# Shaping a minibinder for a Haemonchus KH-domain protein

The target came from a KH_dom_type_1 domain-containing protein of Haemonchus contortus: MGPSDSDIASMSMSQIVSAMIERNEELKDPVMGKYINALVSKLPQTIADAVEADKRDRSLVIFGIPESASDVSSSRRQKEVEDKVTEVLDVLGVECRPVEVYRMGRPGGSRPRLIKLVLPSKSHWASALSNSYRLRNSGLSNVYIRKSLTREEREHEFRLR

The starting binder had 84 residues: SDDDEFDEEEEFEMIAESNEYMAKLHELLPGGSEEDKKEFEEINKIFLEFMKEDSPKEKKKLFKKFKKKAKKLEKKLEKKRAAQ

Predicted starting complex, target first:
């Protein structure tokens, strides 16, 4: 008699995978073995995908904030970015400490580099997007925000090479 | 296909235009009826769906739907303001 439904429901993922492997060693089913191996190999990527999706759902990209002057030190440039993001958040009515704030990519292009902004929660992120129109009638009327995209992150990382 | 893709400038233009419509609607809405406010809430929902959408094809569809409804409400509210 195998485990009850209640017994199975209380098992961790690791315990379930181990039980499946053990059962198939008894059954000697090579097709089932292939499915089990595929499942096990995909679990880490599935978790990584979920973590990345969670972070993306808390991330924004900010357009239109001018680059710092060419003679400004790296630490001063970062401070200026952080101050500008604070101004943006004030217009959006979002009270939080950003998790991450930084320019994406290498300086020197024809347009200001985009700013990546990671917020503490999906609630802050949703509020920022909902209120994005407020920038139009503010001192930041040339500034726009949008959801961070996986494609955009990969393109910027490629260009950092 | 070509219809499934757009560049960063096309996406930026959609976002910019949507923000302008939303800002204008928020300015005009106090002069609207309760029916107008319900219509605005529908438009606001579509705006949020548009801003959250990752697929270029679906984002373009949401933008067209948003723009049609936003433009209609804007005209209605402008007429009401002009009549005051």

The binder's first two helices faced a target surface combining a helical stretch, from Trp125 to Asn137, with a strand running from Tyr144 to Lys147. Every complex described here was modelled, so all structures and binding outcomes are predictions rather than measurements. Substitutions were made only in the binder, each time on the best design so far.

## 1. Positions 12 and 23

With phenylalanine 12 to methionine and alanine 23 to glycine in place, predicted engagement was far better, and both were kept. In helix 1, Met12 lay against target Phe63 instead of Tyr144, and Gly23's backbone hydrogen-bonded to target Asn137. Removing alanine's methyl group may have allowed a closer approach, since binder Asn44 also reached target Ser130, but neither substitution was tested alone.

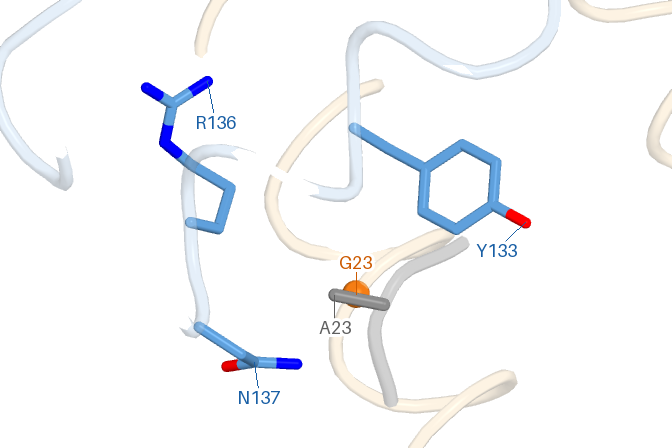
Alanine 23 to glycine near target Tyr133, Arg136 and Asn137, with the old side chain gray, the new orange and target residues blue. In every panel, a dashed line is a polar contact in that particular model; the discussion ignores those that don't recur across predictions.

## 2. Positions 1 and 40

When serine 1 to aspartate and phenylalanine 40 to valine were applied, modelled binding weakened. Position 1 made no lasting contact either way, while helix 2 lost Phe40's light touch on target Tyr133. Binder Asn19 and Gly23 also lost their hydrogen bonds. Neither substitution was kept.

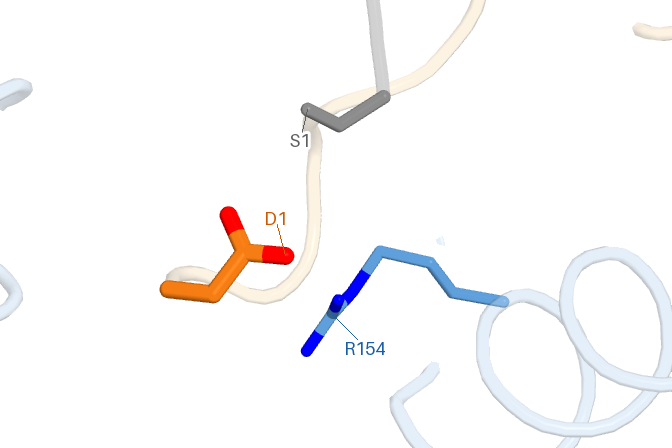
Serine 1 to aspartate with target Arg154, the old binder laid onto the new pose.

## 3. Positions 4 and 15

There was reason to expect that aspartate 4 to serine and isoleucine 15 to valine left binding about the same. Position 4 stayed off the target. Ile15 had rested on target Arg146, whereas the shorter valine only grazed target Ile145. The best design so far stood.

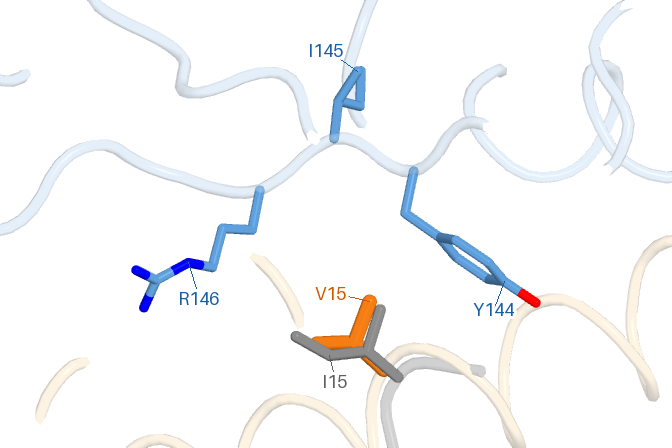
Isoleucine 15 to valine beside target Tyr144, Ile145 and Arg146.

## 4. Positions 3 and 52

Aspartate 3 to leucine with lysine 52 to phenylalanine was a strongly affinity-reducing change in the model, and was dropped. Leu3 found target Phe158, and Phe52 spread from target Trp125 onto Ala126 and Leu129. However, binder Asn19 left target Arg136, suggesting that the added hydrophobic contacts unsettled the fit.

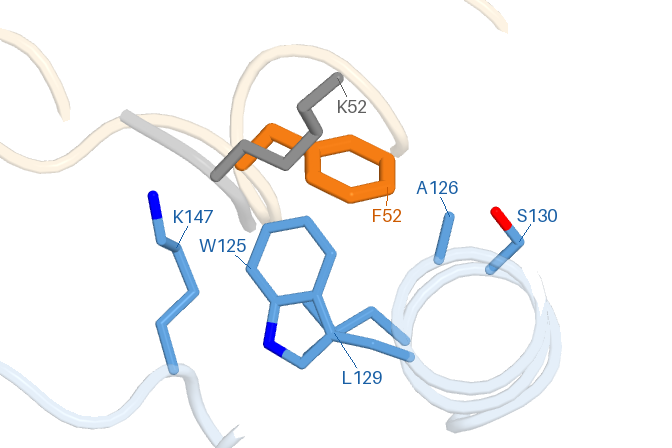
Lysine 52 to phenylalanine with target Trp125, Ala126, Leu129, Ser130 and Lys147.

## 5. Positions 8 and 47

With glutamate 8 to glycine and phenylalanine 47 to leucine, predicted engagement was far worse, and both were discarded. Phe47, in helix 2, had lain against target Ser130 and Tyr133; leucine lost that hold, and the binder shifted. Position 8 made no stable contact, although glycine could have loosened helix 1.

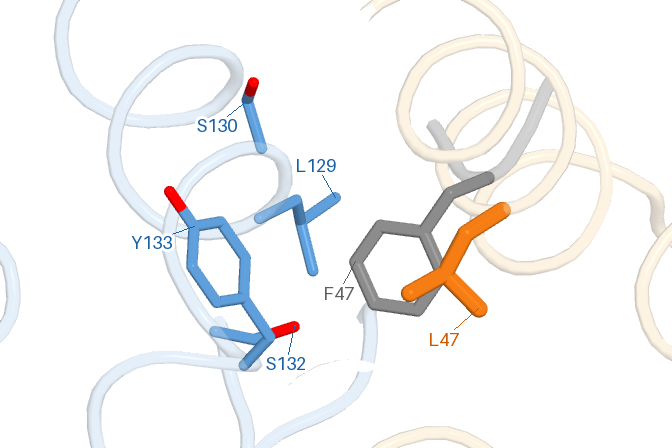
Phenylalanine 47 to leucine near target Leu129, Ser130, Ser132 and Tyr133.

## 6. Positions 4 and 54

When aspartate 4 to glutamine and aspartate 54 to serine were applied, computed binding weakened sharply. Position 4 again stayed clear. Asp54, in the loop after helix 2, had formed a salt bridge with target Lys147, which neutral serine could not replace. That loss probably mattered, and the pair was dropped.

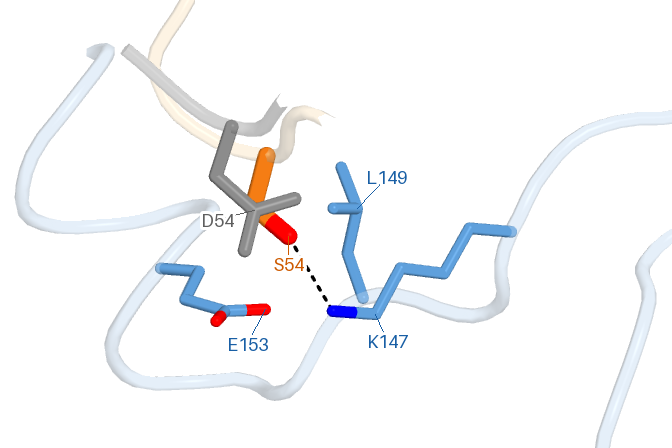
Aspartate 54 to serine beside target Lys147, Leu149 and Glu153.

## 7. Positions 23 and 52

Glycine 23 to alanine with lysine 52 to arginine was expected to make binding much weaker, and was set aside. Arg52 still rested on target Trp125. Ala23 pressed on target Arg136 but lost the backbone bond to Asn137, and binder Asn44 released target Ser130. This reversal supported the idea that position 23 had little room.

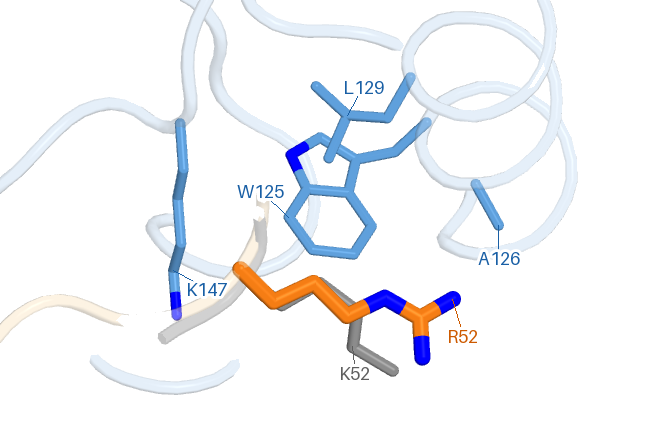
Lysine 52 to arginine with target Trp125, Ala126, Leu129 and Lys147.

## 8. Positions 40 and 51

Phenylalanine 40 to leucine with methionine 51 to tryptophan greatly reduced predicted affinity, so neither stayed. Leu40 fell short of target Tyr133. Met51 had touched target Leu129, and tryptophan added Trp125, Arg146 and Lys147. Its bulk may have displaced helix 1, where Ala16 and Asn19 lost contacts.

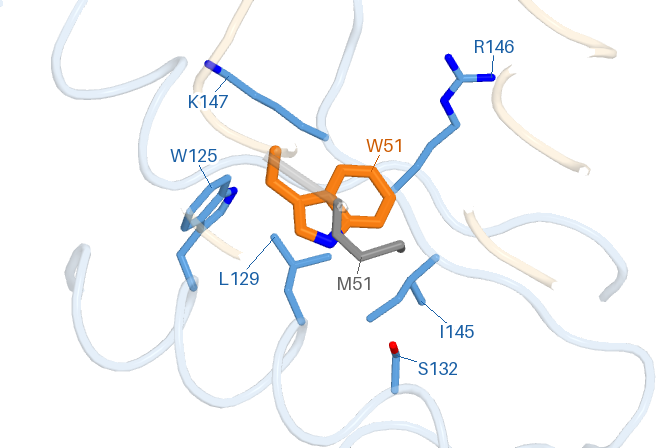
Methionine 51 to tryptophan among target Trp125, Leu129, Ser132, Ile145, Arg146 and Lys147.

## 9. Positions 16 and 44

With alanine 16 to valine and asparagine 44 to histidine, predicted engagement was better, and both were carried forward. Val16 offered a larger hydrophobic group to target Tyr144, which binder Glu20 now hydrogen-bonded. His44 preserved hydrogen bonding to target Ser130 while laying its ring against Tyr133. Either substitution could have supplied the gain.

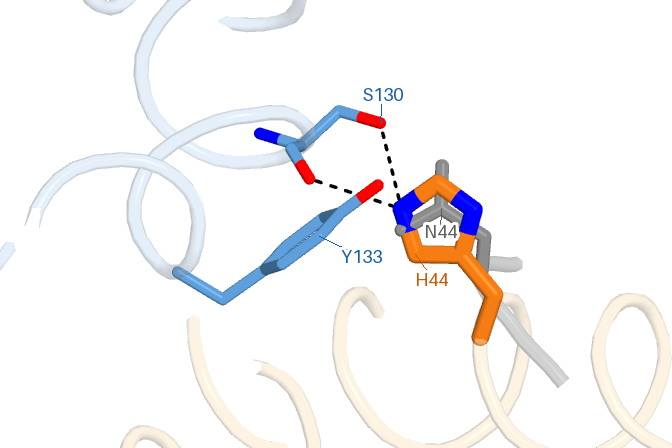
Asparagine 44 to histidine beside target Ser130 and Tyr133.

## 10. Positions 23 and 44

When glycine 23 to proline and histidine 44 to methionine were applied, modelled binding weakened greatly. Pro23 met target Arg136 but lost the bond to Asn137, and proline tends to distort helices. Met44 still touched target Tyr133 but no longer hydrogen-bonded to Ser130. Both were rejected.

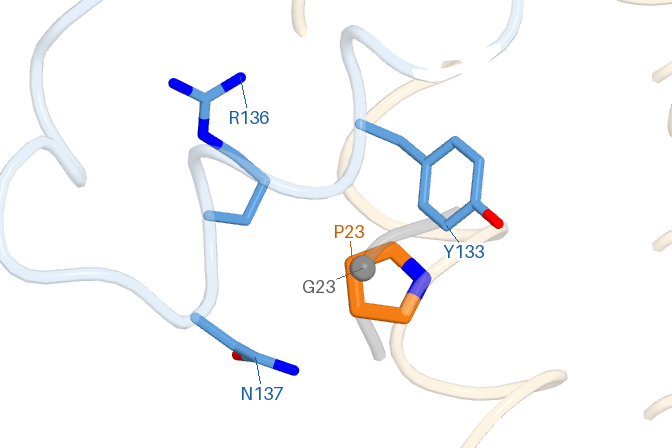
Glycine 23 to proline near target Tyr133, Arg136 and Asn137.

## 11. Positions 26 and 47

Histidine 26 to arginine with phenylalanine 47 to valine was expected to make binding far weaker, and was discarded. Both original rings had rested on target Tyr133, so their removal may have left it poorly supported. The variant could not be placed reliably, leaving its contacts unknown.

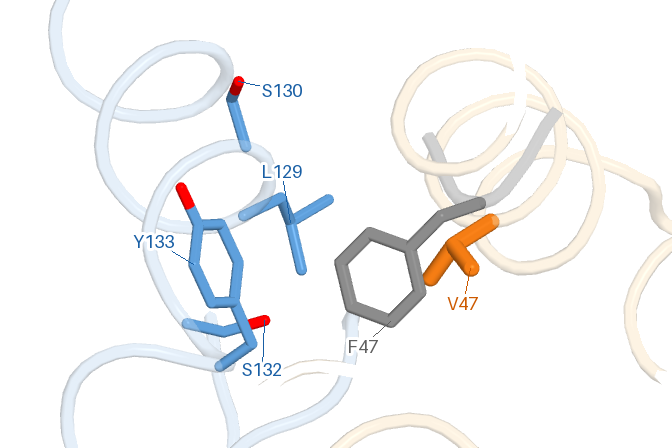
Phenylalanine 47 to valine, laid onto the earlier design's pose, with target Leu129, Ser130, Ser132 and Tyr133.

## 12. Positions 12 and 52

Methionine 12 to phenylalanine with lysine 52 to glycine reduced computed affinity, and was not kept. Like methionine, Phe12 touched target Phe63 and Tyr144. Gly52 retained a backbone hydrogen bond to target Lys147 but had no side chain to lay against Trp125, a plausible source of the loss.

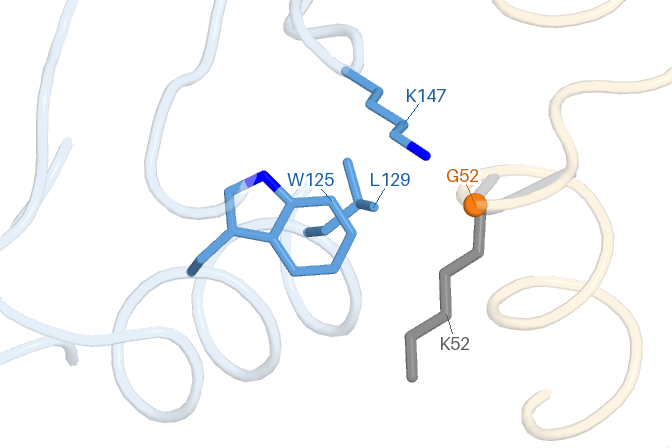
Lysine 52 to glycine with target Trp125, Leu129 and Lys147.

## 13. Positions 8 and 11

With glutamate 8 to leucine and glutamate 11 to tryptophan, predicted engagement was far worse, and both were dropped. Glu8 had sat near the similarly charged target Glu152, while Glu11 had brushed target Arg146 and Leu149. No dependable pose emerged, and those marginal contacts did not explain the decline.

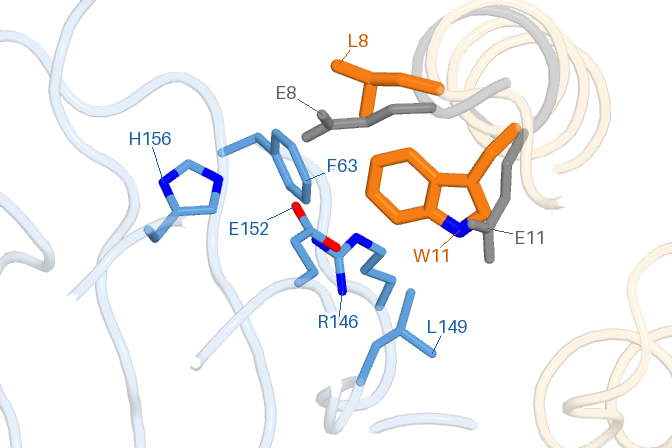
Glutamate 11 to tryptophan and glutamate 8 to leucine, laid onto the earlier design's pose, with target Phe63, Arg146, Leu149, Glu152 and His156.

## 14. Positions 19 and 54

When asparagine 19 to leucine and aspartate 54 to glutamate were applied, modelled binding weakened, so neither stayed. Glu54 preserved the salt bridge to target Lys147. Leu19 settled against target Ser132, Tyr133 and Tyr144, but gave up the hydrogen bond to Arg136, which may have been the greater cost.

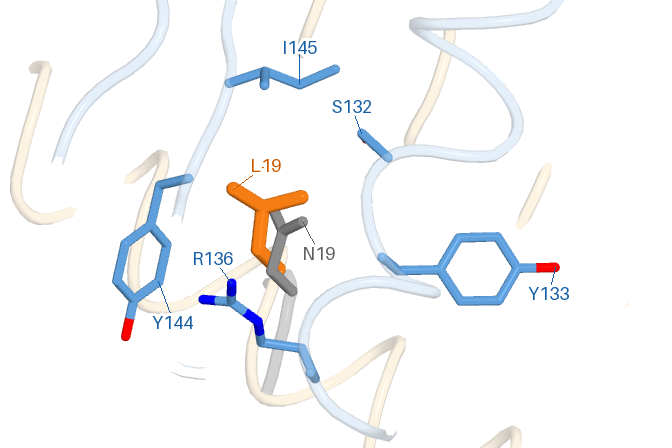
Asparagine 19 to leucine among target Ser132, Tyr133, Arg136, Tyr144 and Ile145.

## 15. Positions 8 and 19

Glutamate 8 to methionine with asparagine 19 to threonine was expected to make binding weaker, and was set aside. Met8 only skimmed target Arg146. Thr19 kept the hydrogen bond to target Arg136 but traded Tyr144 for Tyr133, and binder Met12 also left Tyr144. Hydrogen bonding alone was apparently not enough at position 19.

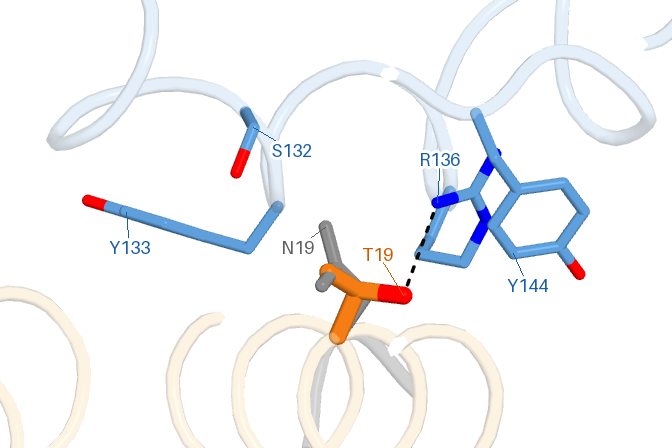
Asparagine 19 to threonine beside target Ser132, Tyr133, Arg136 and Tyr144.

## 16. Positions 47 and 54

Phenylalanine 47 to isoleucine with aspartate 54 to glutamine greatly reduced predicted affinity, and was discarded. It removed both the ring against target Tyr133 and the charge facing target Lys147. Either loss could have mattered, but the pose was too uncertain to reveal new contacts.

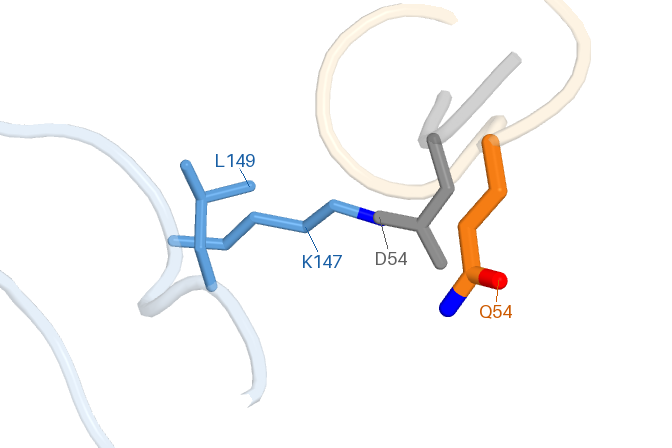
Aspartate 54 to glutamine near target Lys147 and Leu149.

## What the predictions favored

The best design came from step 9 and carried Met12, Val16, Gly23 and His44. Its interface was modelled confidently, and its predicted binding was far better than at the start.

Its sequence was: SDDDEFDEEEEMEMIVESNEYMGKLHELLPGGSEEDKKEFEEIHKIFLEFMKEDSPKEKKKLFKKFKKKAKKLEKKLEKKRAAQ

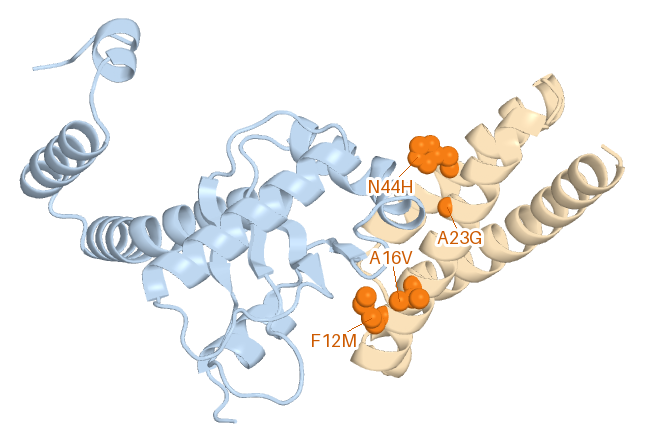
The final complex, with the target pale blue, the binder pale orange and side chains differing from the start as orange spheres.

Because substitutions came in pairs, preferences at single positions remained inferences. On binder helix 1, the predictions favored hydrophobic Met12 and Val16 against target Tyr144, polar Asn19 and acidic Glu20 at target Arg136, and Gly23, whose backbone reached target Asn137.

Around target Tyr133, they favored the binder rings of His26, His44 and Phe47, with His44 also hydrogen-bonding to target Ser130. Binder Leu48 and Met51 supplied hydrophobic contact with target Leu129, Lys52 lay along target Trp125, and Asp54 provided a negative charge for target Lys147.

The predictions argued against adding a side chain at binder position 23, replacing the ring at 40 or 47 with an aliphatic group, neutralizing 54, or putting bulky aromatics at 51 or 52. Extra hydrophobic contact brought no predicted gain when the binder lost its polar hold on target Arg136.